Antibody mutants against a DUF1059 domain-containing protein

We begin on the surface that the binder covers. The target is a DUF1059 domain-containing protein from Dehalococcoidia. Its covered face has a helical stretch from H27 to H37, a loop from G38 to P43, and the start of another helix, with A44 and M47. The chemistry is mixed: acidic E34 and E35, basic K40, and a greasier end at M39, I42, P43 and M47.

The target sequence: MASFKCSDIGMKCGFEVKDDNEKELLHLIGHHAEETHGMKTIPADTMEKINKAIKPPVKDMPSVSHTHEKHDHH

The binder is an antibody Fv. HC is its heavy chain and LC its light chain, each numbered sequentially. Residues given with neither label belong to the target.

The starting binder: VH: QVQLQQPGAELVKPGASVKMSCKASGYTFTSHWMTWVKQRPGQGLEWIGDILPKSGVKNYNEKFKSKATLTVDTSSSTAYMQLRSLTSEDSAVYYCARLLFSIFPTEPEDDYWGQGTSVTVSS VL: DIVLTQSPVSLAVSLGQRATISCRASESILSAGGDELYWYQQKPGQAPKLLIYRASNLASGIPARFSGSGSRTDFTLTIHPVEADDVATYYCQQGYDQTWTFGGGTKLEIK

Backbone model:
Amino acid sequence: MASFKCSDIGMKCGFEVKDDNEKELLHLIGHHAEETHGMKTIPADTMEKINKAIKPPVKDMPSVSHTHEKHDHH
Amino acid sequence: QVQLQQPGAELVKPGASVKMSCKASGYTFTSHWMTWVKQRPGQGLEWIGDILPKSGVKNYNEKFKSKATLTVDTSSSTAYMQLRSLTSEDSAVYYCARLLFSIFPTEPEDDYWGQGTSVTVSS
Amino acid sequence: DIVLTQSPVSLAVSLGQRATISCRASESILSAGGDELYWYQQKPGQAPKLLIYRASNLASGIPARFSGSGSRTDFTLTIHPVEADDVATYYCQQGYDQTWTFGGGTKLEIK
Repeated sequence: MASFKCSDIGMKCGFEVKDDNEKELLHLIGHHAEETHGMKTIPADTMEKINKAIKPPVKDMPSVSHTHEKHDHH
Repeated sequence: QVQLQQPGAELVKPGASVKMSCKASGYTFTSHWMTWVKQRPGQGLEWIGDILPKSGVKNYNEKFKSKATLTVDTSSSTAYMQLRSLTSEDSAVYYCARLLFSIFPTEPEDDYWGQGTSVTVSS
Repeated sequence: DIVLTQSPVSLAVSLGQRATISCRASESILSAGGDELYWYQQKPGQAPKLLIYRASNLASGIPARFSGSGSRTDFTLTIHPVEADDVATYYCQQGYDQTWTFGGGTKLEIK
């Protein structure tokens, strides 16, 4: 599974998502950005950071998951 | 058939608050941003902020953060804007609108605007 | 905030001629989905109406004599041929940032 973490692009967010399909991974990231961060579009430079932060499937390692938090961490 | 219904006029006193409604019909209310726009007489358009009813997440123009509060009631498909500490500068037409946006490119949808609520702040 | 500068503030155009309205953004408004520049028409006493979305796409029900062009920071609305029904104020709006902004408006008159 390919994966993404919001923290990998410098955001204070525990969001993590995994999907076998990179297109679906991007859709999940987009829904999160809209519903959690109030984004109505994704800036081109932010999309570039997202694409660079997408990790390819780990061959022999178990998937890593993280619970999404609803508030900013201090 | 999408409709955004706003009250036509509000007459209010300086220092008071007003809460105006925007009742939506003809679409899935929770799935679309609701935007609020101010227009003073003979002036241009000013974006106040928006709210996504599904999550309650909001964006505000910094100019309006201490002036406006955006809320929704999803059970009645109604968005609200409250303006506080009213002055003559707040006398304007206030529109609610469902504006076109896309986090990913999709088929286009039309924009929809309410008729506007004319707020008059008078002593 | 992204500042949108419209020019001219007003213009007068003869029926059948070309009207050209400029909108300049203080920074690039290119998103993953394209340039987030929107054009609206507003007639006196009415709400605004969308004409052009994402810089160059004609909105539903809008006549083909309206067109948009430009990219990143420099955008143009063109009306050709101008008709009497086009007397209105035109606004650009950016949808790139979380905080949206409008241009100052351009008033079109028939001369």

In the starting model, HC lies over E34, E35 and K40, while LC reaches T41, I42, P43 and the second helix. Structures and binding outcomes alike are computer predictions; no one has measured them. The baseline is the best design so far, and each mutant is compared with it.

1. The first mutant is HC F104->T + LC S31->F. In the baseline, HC F104, in CDR-H3, packs against H27 and G30. LC S31, in CDR-L1, contacts T41 and hydrogen-bonds to it. The double mutant is expected to reduce affinity greatly, so the baseline stays. The model no longer places the binder with confidence, so there are no new contacts to read. Losing the aromatic ring at HC 104 may contribute, but the pair cannot be separated.

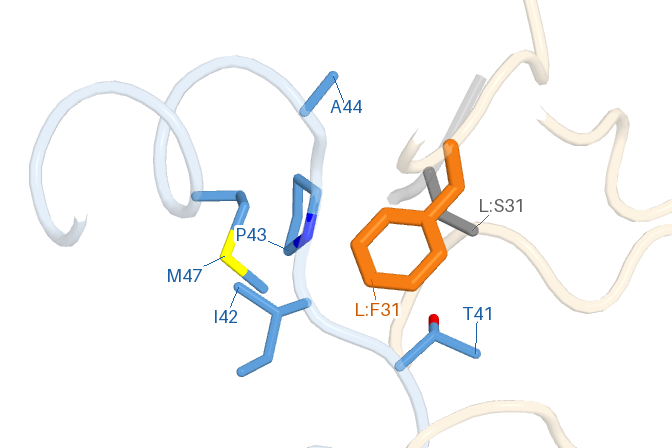
LC S31->F in close-up, old side chain gray, new one orange, with target residues T41, I42, P43, A44 and M47 in blue. Dashes in these pictures mark polar contacts in a single prediction; the text follows the consensus of the predictions, so the two can differ.

2. Next comes HC F101->G, also in CDR-H3. The phenylalanine packs on K40. Removing its side chain is expected to enhance affinity, and the mutant becomes the new baseline. G101 now has almost no contact with K40, but the neighboring HC S102 gains a backbone-to-backbone hydrogen bond with that same lysine. Perhaps the small glycine lets the loop come closer here than a bulky ring did.

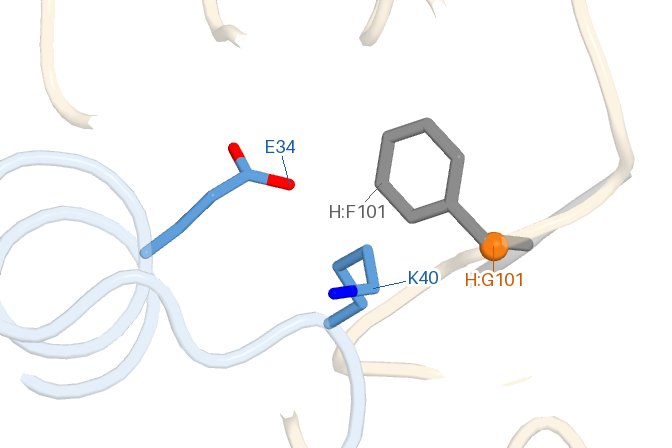
HC F101->G in close-up, with target residues E34 and K40.

3. HC I103->H stays in the same loop. I103 packs against G30, E34, M39, K40, T41 and I42, and its backbone pairs with that of K40. With histidine, affinity is expected to drop, and the baseline is kept. H103 holds the backbone bond but packs only on G30 and E34. HC S102 loses its bond to K40, and HC F104 its contact with H27. A polar ring is probably a poorer match than isoleucine for the greasy part of this patch.

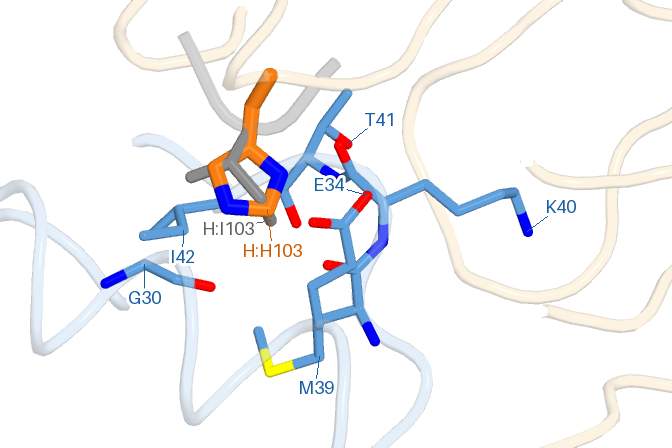
HC I103->H in close-up, with target residues G30, E34, M39, K40, T41 and I42.

4. Now HC S102->E + HC F104->Y. S102 offers its backbone bond to K40, and F104 packs on H27 and G30. This mutant is expected to reduce affinity greatly; we keep the baseline. Y104 looks good on paper: it holds both contacts, adds H31, and its side chain hydrogen-bonds to the backbone of H27. E102, however, sits near E34, another negative charge. Repulsion between them is a plausible cause, though neither substitution is tested alone.

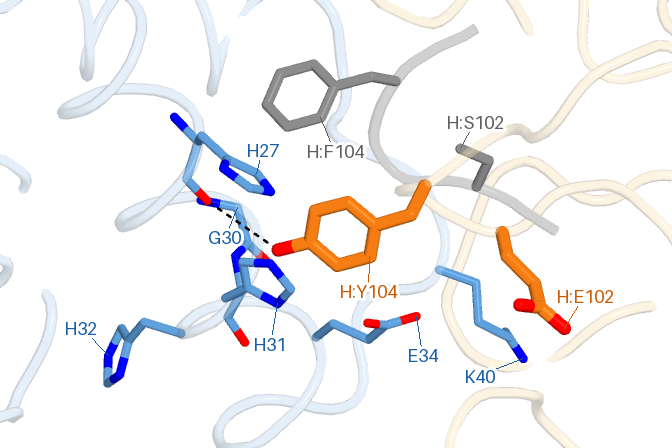
HC F104->Y and HC S102->E in close-up, the old binder laid onto the new pose, with target residues H27, G30, H31, H32, E34 and K40.

5. HC W33->L + HC S102->R brings in CDR-H1. W33 hydrogen-bonds to E34 and packs on E34, G38 and K40; S102 again supplies the backbone bond to K40. A large reduction in affinity is expected, and the baseline is unchanged. The model gives no trustworthy placement for the mutant, so its contacts explain nothing, and we can't say which substitution does the damage.

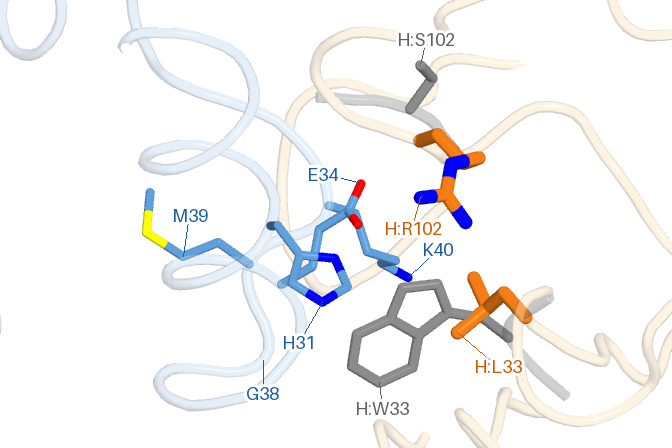
HC W33->L and HC S102->R in close-up, with target residues H31, E34, G38, M39 and K40.

6. In HC W33->F + HC K54->R, position 33 keeps an aromatic ring and position 54, in CDR-H2, keeps its positive charge. The old W33 has the contacts just described, and K54 forms a salt bridge with E35. Affinity is expected to be about the same, so the baseline stays. F33 packs on the same three residues without the hydrogen bond to E34, while R54 forms salt bridges with both E34 and E35. The like-for-like chemistry may be why so little changes.

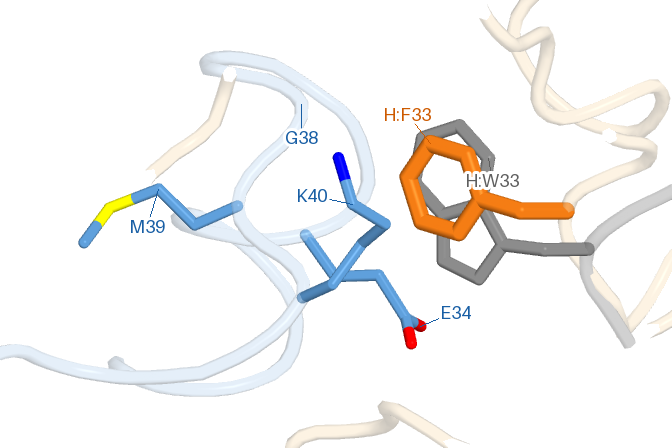
HC W33->F in close-up, with target residues E34, G38, M39 and K40.

7. HC S55->P + LC W100->Y touches both chains. The side chain of S55, in CDR-H2, hydrogen-bonds to the backbone of E35; W100, in CDR-L3, packs on K40. Together they are expected to reduce affinity, and the baseline holds. Y100 still packs on K40, and LC L30 gains a contact with A44. P55 still touches E35, but proline has no hydroxyl for the hydrogen bond. HC K54 also loses its salt bridge to E35, and HC V57 its contact with G38. The losses cluster around position 55, which hints at the proline without proving it.

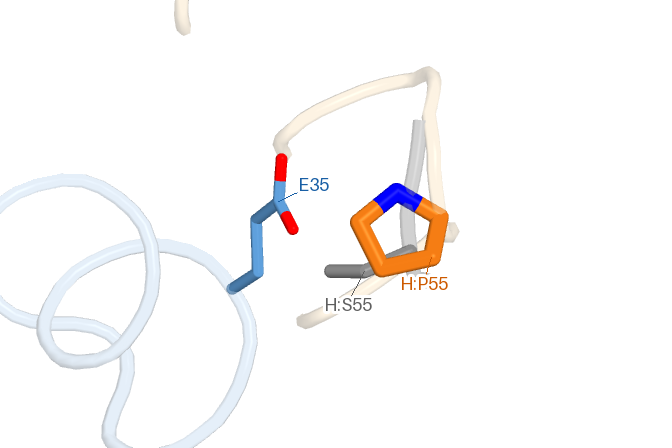
HC S55->P in close-up, with target residue E35.

8. HC D50->E is a modest-looking substitution in CDR-H2. D50 packs on K40 and forms a salt bridge with it. Even so, the mutant is expected to reduce affinity greatly, and we stay with the baseline. E50 keeps both contacts, and the LC G95 backbone gains a hydrogen bond to T41. Elsewhere, HC L52 loses E34, while HC S102 and LC Q98 lose their backbone bonds to K40. The longer acid may push its surroundings out of place, but the contacts don't fully account for so large a drop.

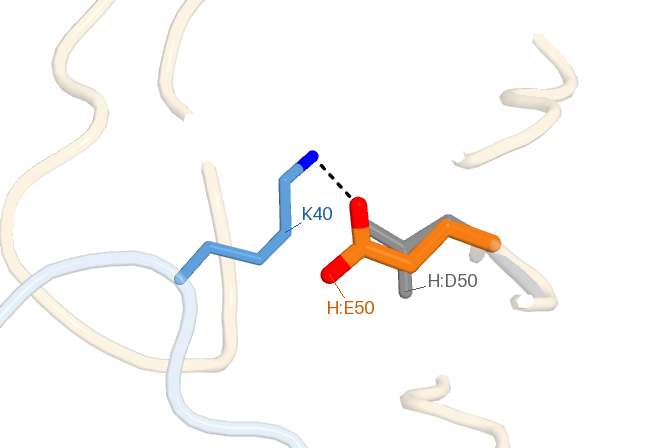
HC D50->E in close-up, the old binder laid onto the new pose, with target residue K40.

9. LC Q98->D moves to CDR-L3. The Q98 side chain hydrogen-bonds to the backbone of H37 and packs on G38 and M39, while its own backbone bonds to K40. Aspartate here is expected to reduce affinity; the baseline remains. Only the backbone bond to K40 survives. Aspartate is shorter than glutamine and charged, so it likely can't replace what that side chain was doing.

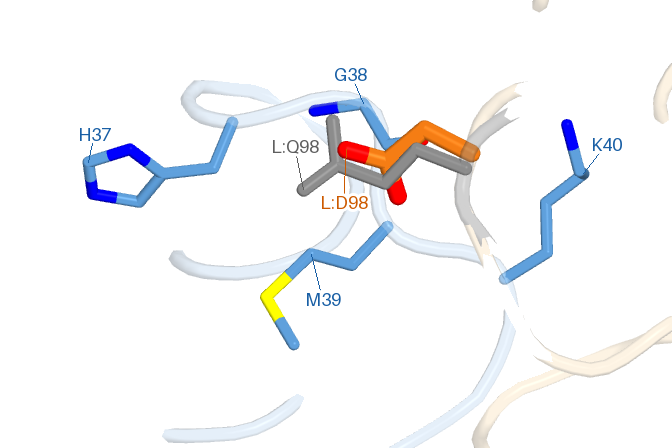
LC Q98->D in close-up, with target residues H37, G38, M39 and K40.

10. HC W33->F returns, this time alone. The tryptophan packs on E34, G38 and K40 and hydrogen-bonds to E34. No real change in affinity is expected, and the baseline stays as it was. F33 keeps all the packing and gives up the hydrogen bond. It seems an aromatic ring does most of what is needed here.

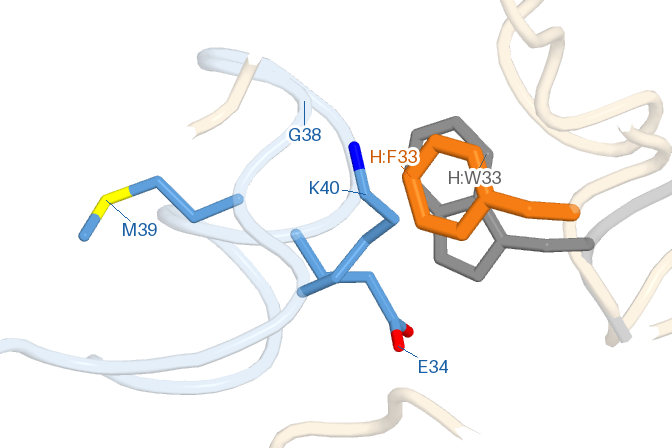
HC W33->F on its own in close-up, with target residues E34, G38, M39 and K40.

11. HC L52->F is in CDR-H2, where L52 packs on E34 and E35. The mutant is expected to bind about as well as the baseline, which we keep. F52 packs on the same two glutamates. Both side chains are nonpolar, and the extra size brings no new contact.

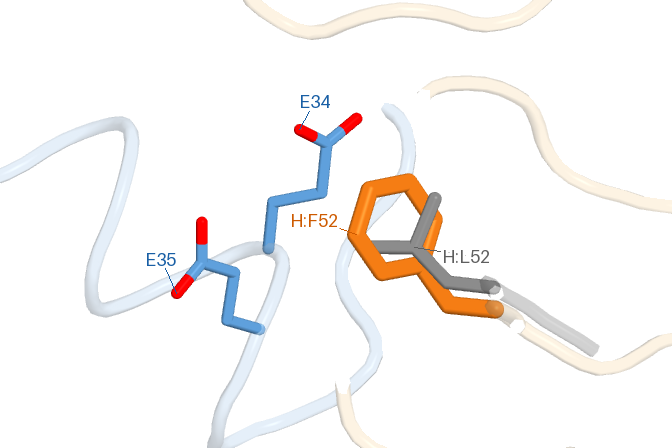
HC L52->F in close-up, with target residues E34 and E35.

12. LC A32->Y tries a much larger side chain in CDR-L1. A32 packs on M47, and its backbone pairs with that of I42. Affinity is expected to stay level, and the baseline is not replaced. Y32 makes the same two contacts, so the added ring appears to be tolerated but not put to use.

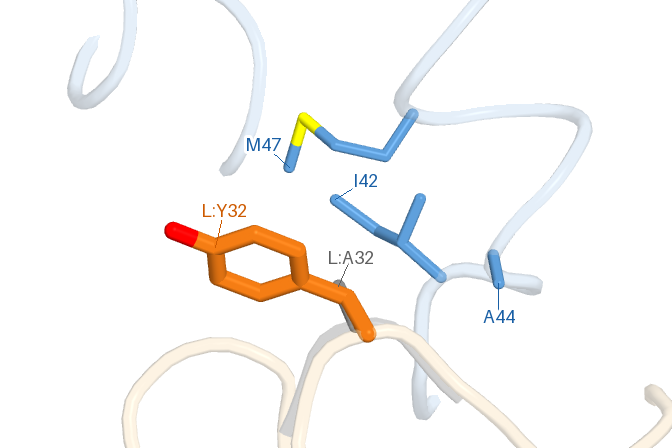
LC A32->Y in close-up, with target residues I42, A44 and M47.

13. HC N59->F is next, at the end of CDR-H2's contact stretch. The N59 side chain hydrogen-bonds to the backbone of G38. The substitution is expected to reduce affinity greatly, leaving the baseline in place. No reliable pose comes out of the model, so we can't read the new contacts. Phenylalanine cannot make a side-chain hydrogen bond like asparagine's, and that loss is a likely part of the problem.

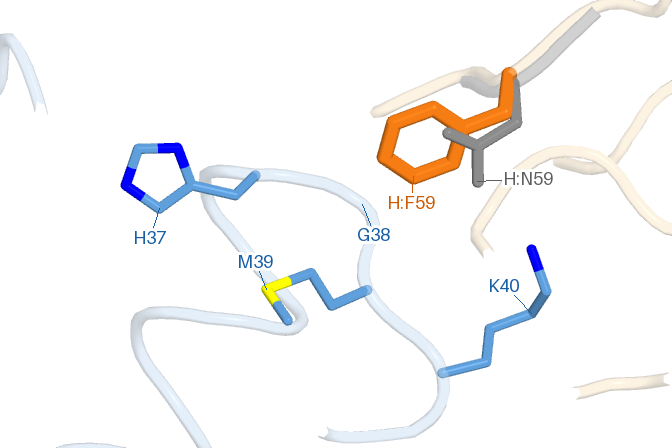
HC N59->F in close-up, the mutant laid onto the earlier design's pose, with target residues H37, G38, M39 and K40.

14. HC V57->Y is two residues away. V57 packs on E35 and G38. With tyrosine, affinity is expected to fall, and the baseline is retained. Y57 actually finds more to touch: T36, H37 and G38, plus a side-chain hydrogen bond to the backbone of H37. But the E35 contact goes, and LC Q98 lets go of M39. The bulkier side chain may be disturbing its neighbors.

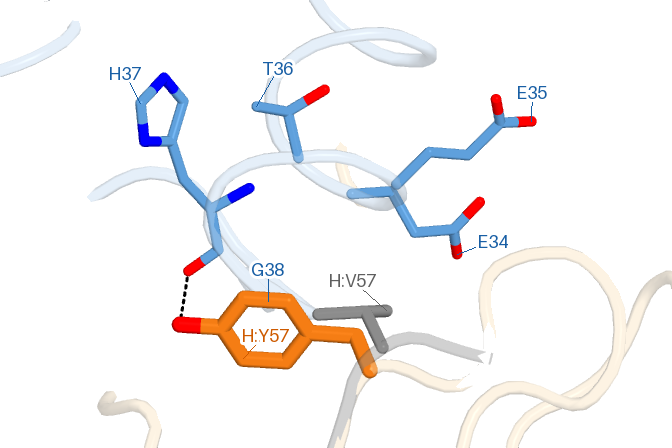
HC V57->Y in close-up, with target residues E34, E35, T36, H37 and G38.

15. LC Y96->L takes us to the light chain's contact with P43, in CDR-L3. Y96 packs on that proline. Leucine is expected to enhance affinity, and this mutant becomes the new baseline. L96 still packs on P43. Around it, LC L30 gains a contact with A44, and the backbones of LC G95 and LC D97 gain hydrogen bonds to T41 and K40. A smaller, fully nonpolar side chain may suit the proline while letting the loop settle closer.

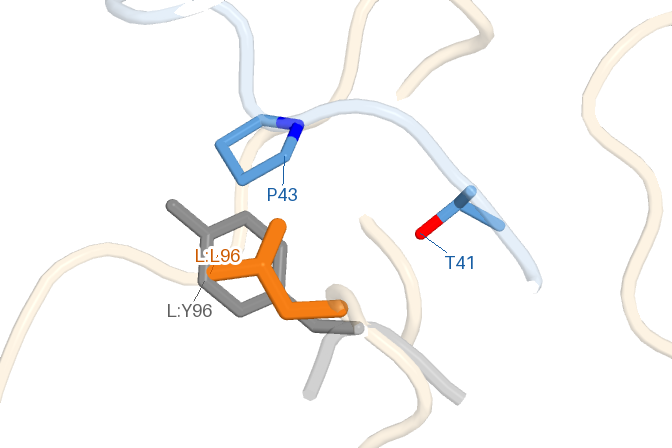
LC Y96->L in close-up, with target residues T41 and P43.

16. LC D97->I changes the next residue along. D97 packs on P43, and its backbone hydrogen-bonds to K40. Little or no change in affinity is expected, so the baseline stands. I97 has only a trace of contact with K40, while HC F104 picks up H31. That gain may offset the loss, though the contacts don't settle it.

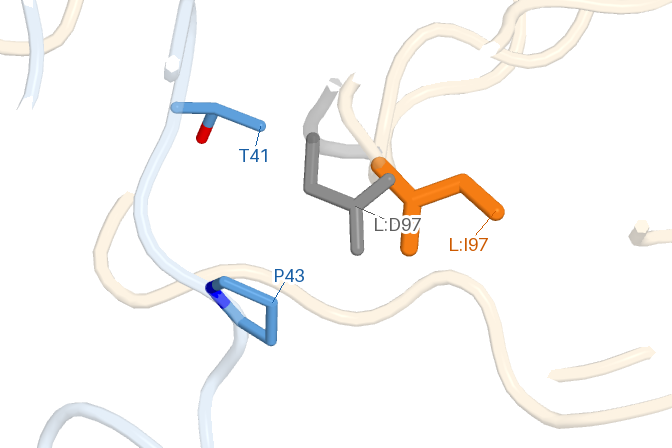
LC D97->I in close-up, with target residues T41 and P43.

17. HC W33->F + LC D97->G combines a familiar substitution with a new one. W33 packs on E34, G38 and K40 and hydrogen-bonds to E34; D97 has the contacts just described. The pair is expected to enhance affinity and becomes the new baseline. F33 keeps the packing. The G97 backbone now bonds to the backbones of K40 and T41, with a further hydrogen bond to T41, and HC F104 reaches H31. Since W33->F alone changes little on an earlier baseline, D97->G probably brings the gain, perhaps because glycine leaves the backbone free to approach. It is not tested alone.

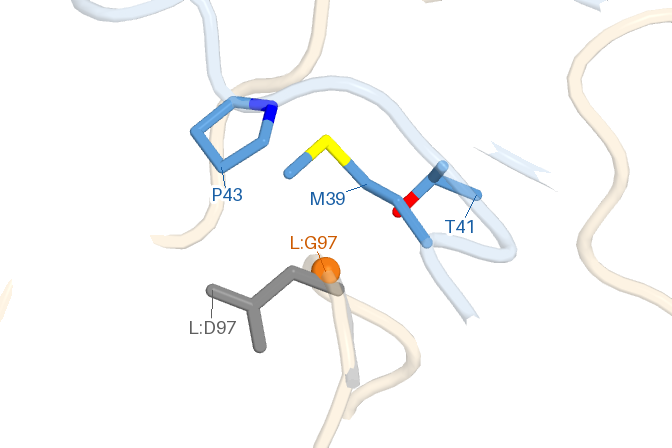
LC D97->G in close-up, with target residues M39, T41 and P43.

18. HC F104->W enlarges the ring in CDR-H3. F104 packs on H27, G30 and H31. Affinity is expected to be about the same, and the baseline is unchanged. W104 packs on exactly the same three residues, so one large aromatic appears to serve as well as the other.

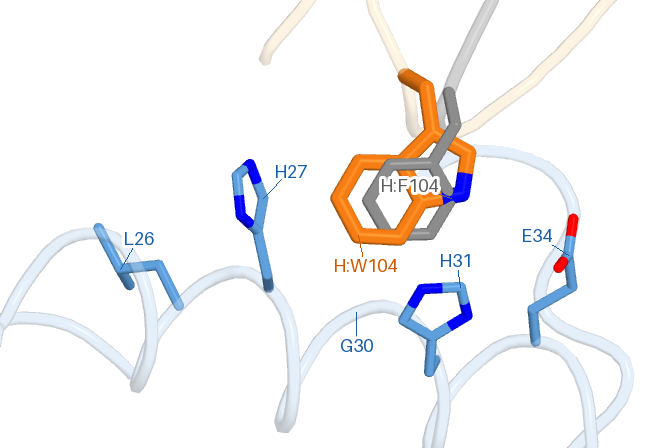
HC F104->W in close-up, with target residues L26, H27, G30, H31 and E34.

That was the last mutant. The best design overall is the baseline from mutant 17, carrying HC W33->F, HC F101->G, LC Y96->L and LC D97->G. It is expected to have far higher affinity than the starting binder.

The final binder: VH: QVQLQQPGAELVKPGASVKMSCKASGYTFTSHFMTWVKQRPGQGLEWIGDILPKSGVKNYNEKFKSKATLTVDTSSSTAYMQLRSLTSEDSAVYYCARLLGSIFPTEPEDDYWGQGTSVTVSS VL: DIVLTQSPVSLAVSLGQRATISCRASESILSAGGDELYWYQQKPGQAPKLLIYRASNLASGIPARFSGSGSRTDFTLTIHPVEADDVATYYCQQGLGQTWTFGGGTKLEIK

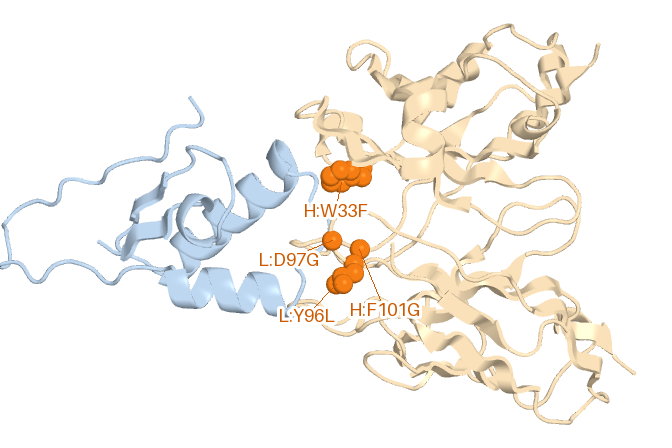
The whole final complex, target in pale blue and binder in pale orange, with the side chains that differ from the start as orange spheres.

So what does this target want from a binder? The predictions favor opposite charges on its charged residues: aspartate at HC 50 for K40, where even glutamate does badly, and lysine at HC 54 for E35, with arginine apparently acceptable. They favor side chains that hydrogen-bond to the target's backbone, namely asparagine at HC 59 and glutamine at LC 98. Serine at HC 55 probably belongs with them, though its proline mutant carried a second substitution.

Nonpolar contacts matter too. Isoleucine suits HC 103 better than histidine, and leucine suits LC 96 better than tyrosine. HC 52 accepts leucine or phenylalanine. Aromatic rings fit HC 33 and HC 104, where phenylalanine and tryptophan are about equal; the smaller or more polar choices there failed only alongside other substitutions, so the case against them is weaker.

Near K40 and T41, the predictions favor letting the binder's backbone do the work. Glycine helps at HC 101 and probably at LC 97.

What to avoid, then, is bulk at HC 57 and loss of the hydrogen-bonding side chains at HC 59 and LC 98. Charge at HC 102 is also suspect, since glutamate and arginine both appear in poor mutants, but each came with a partner. And more contacts alone are no guarantee: tyrosine at HC 57 gains several and is still expected to bind less well.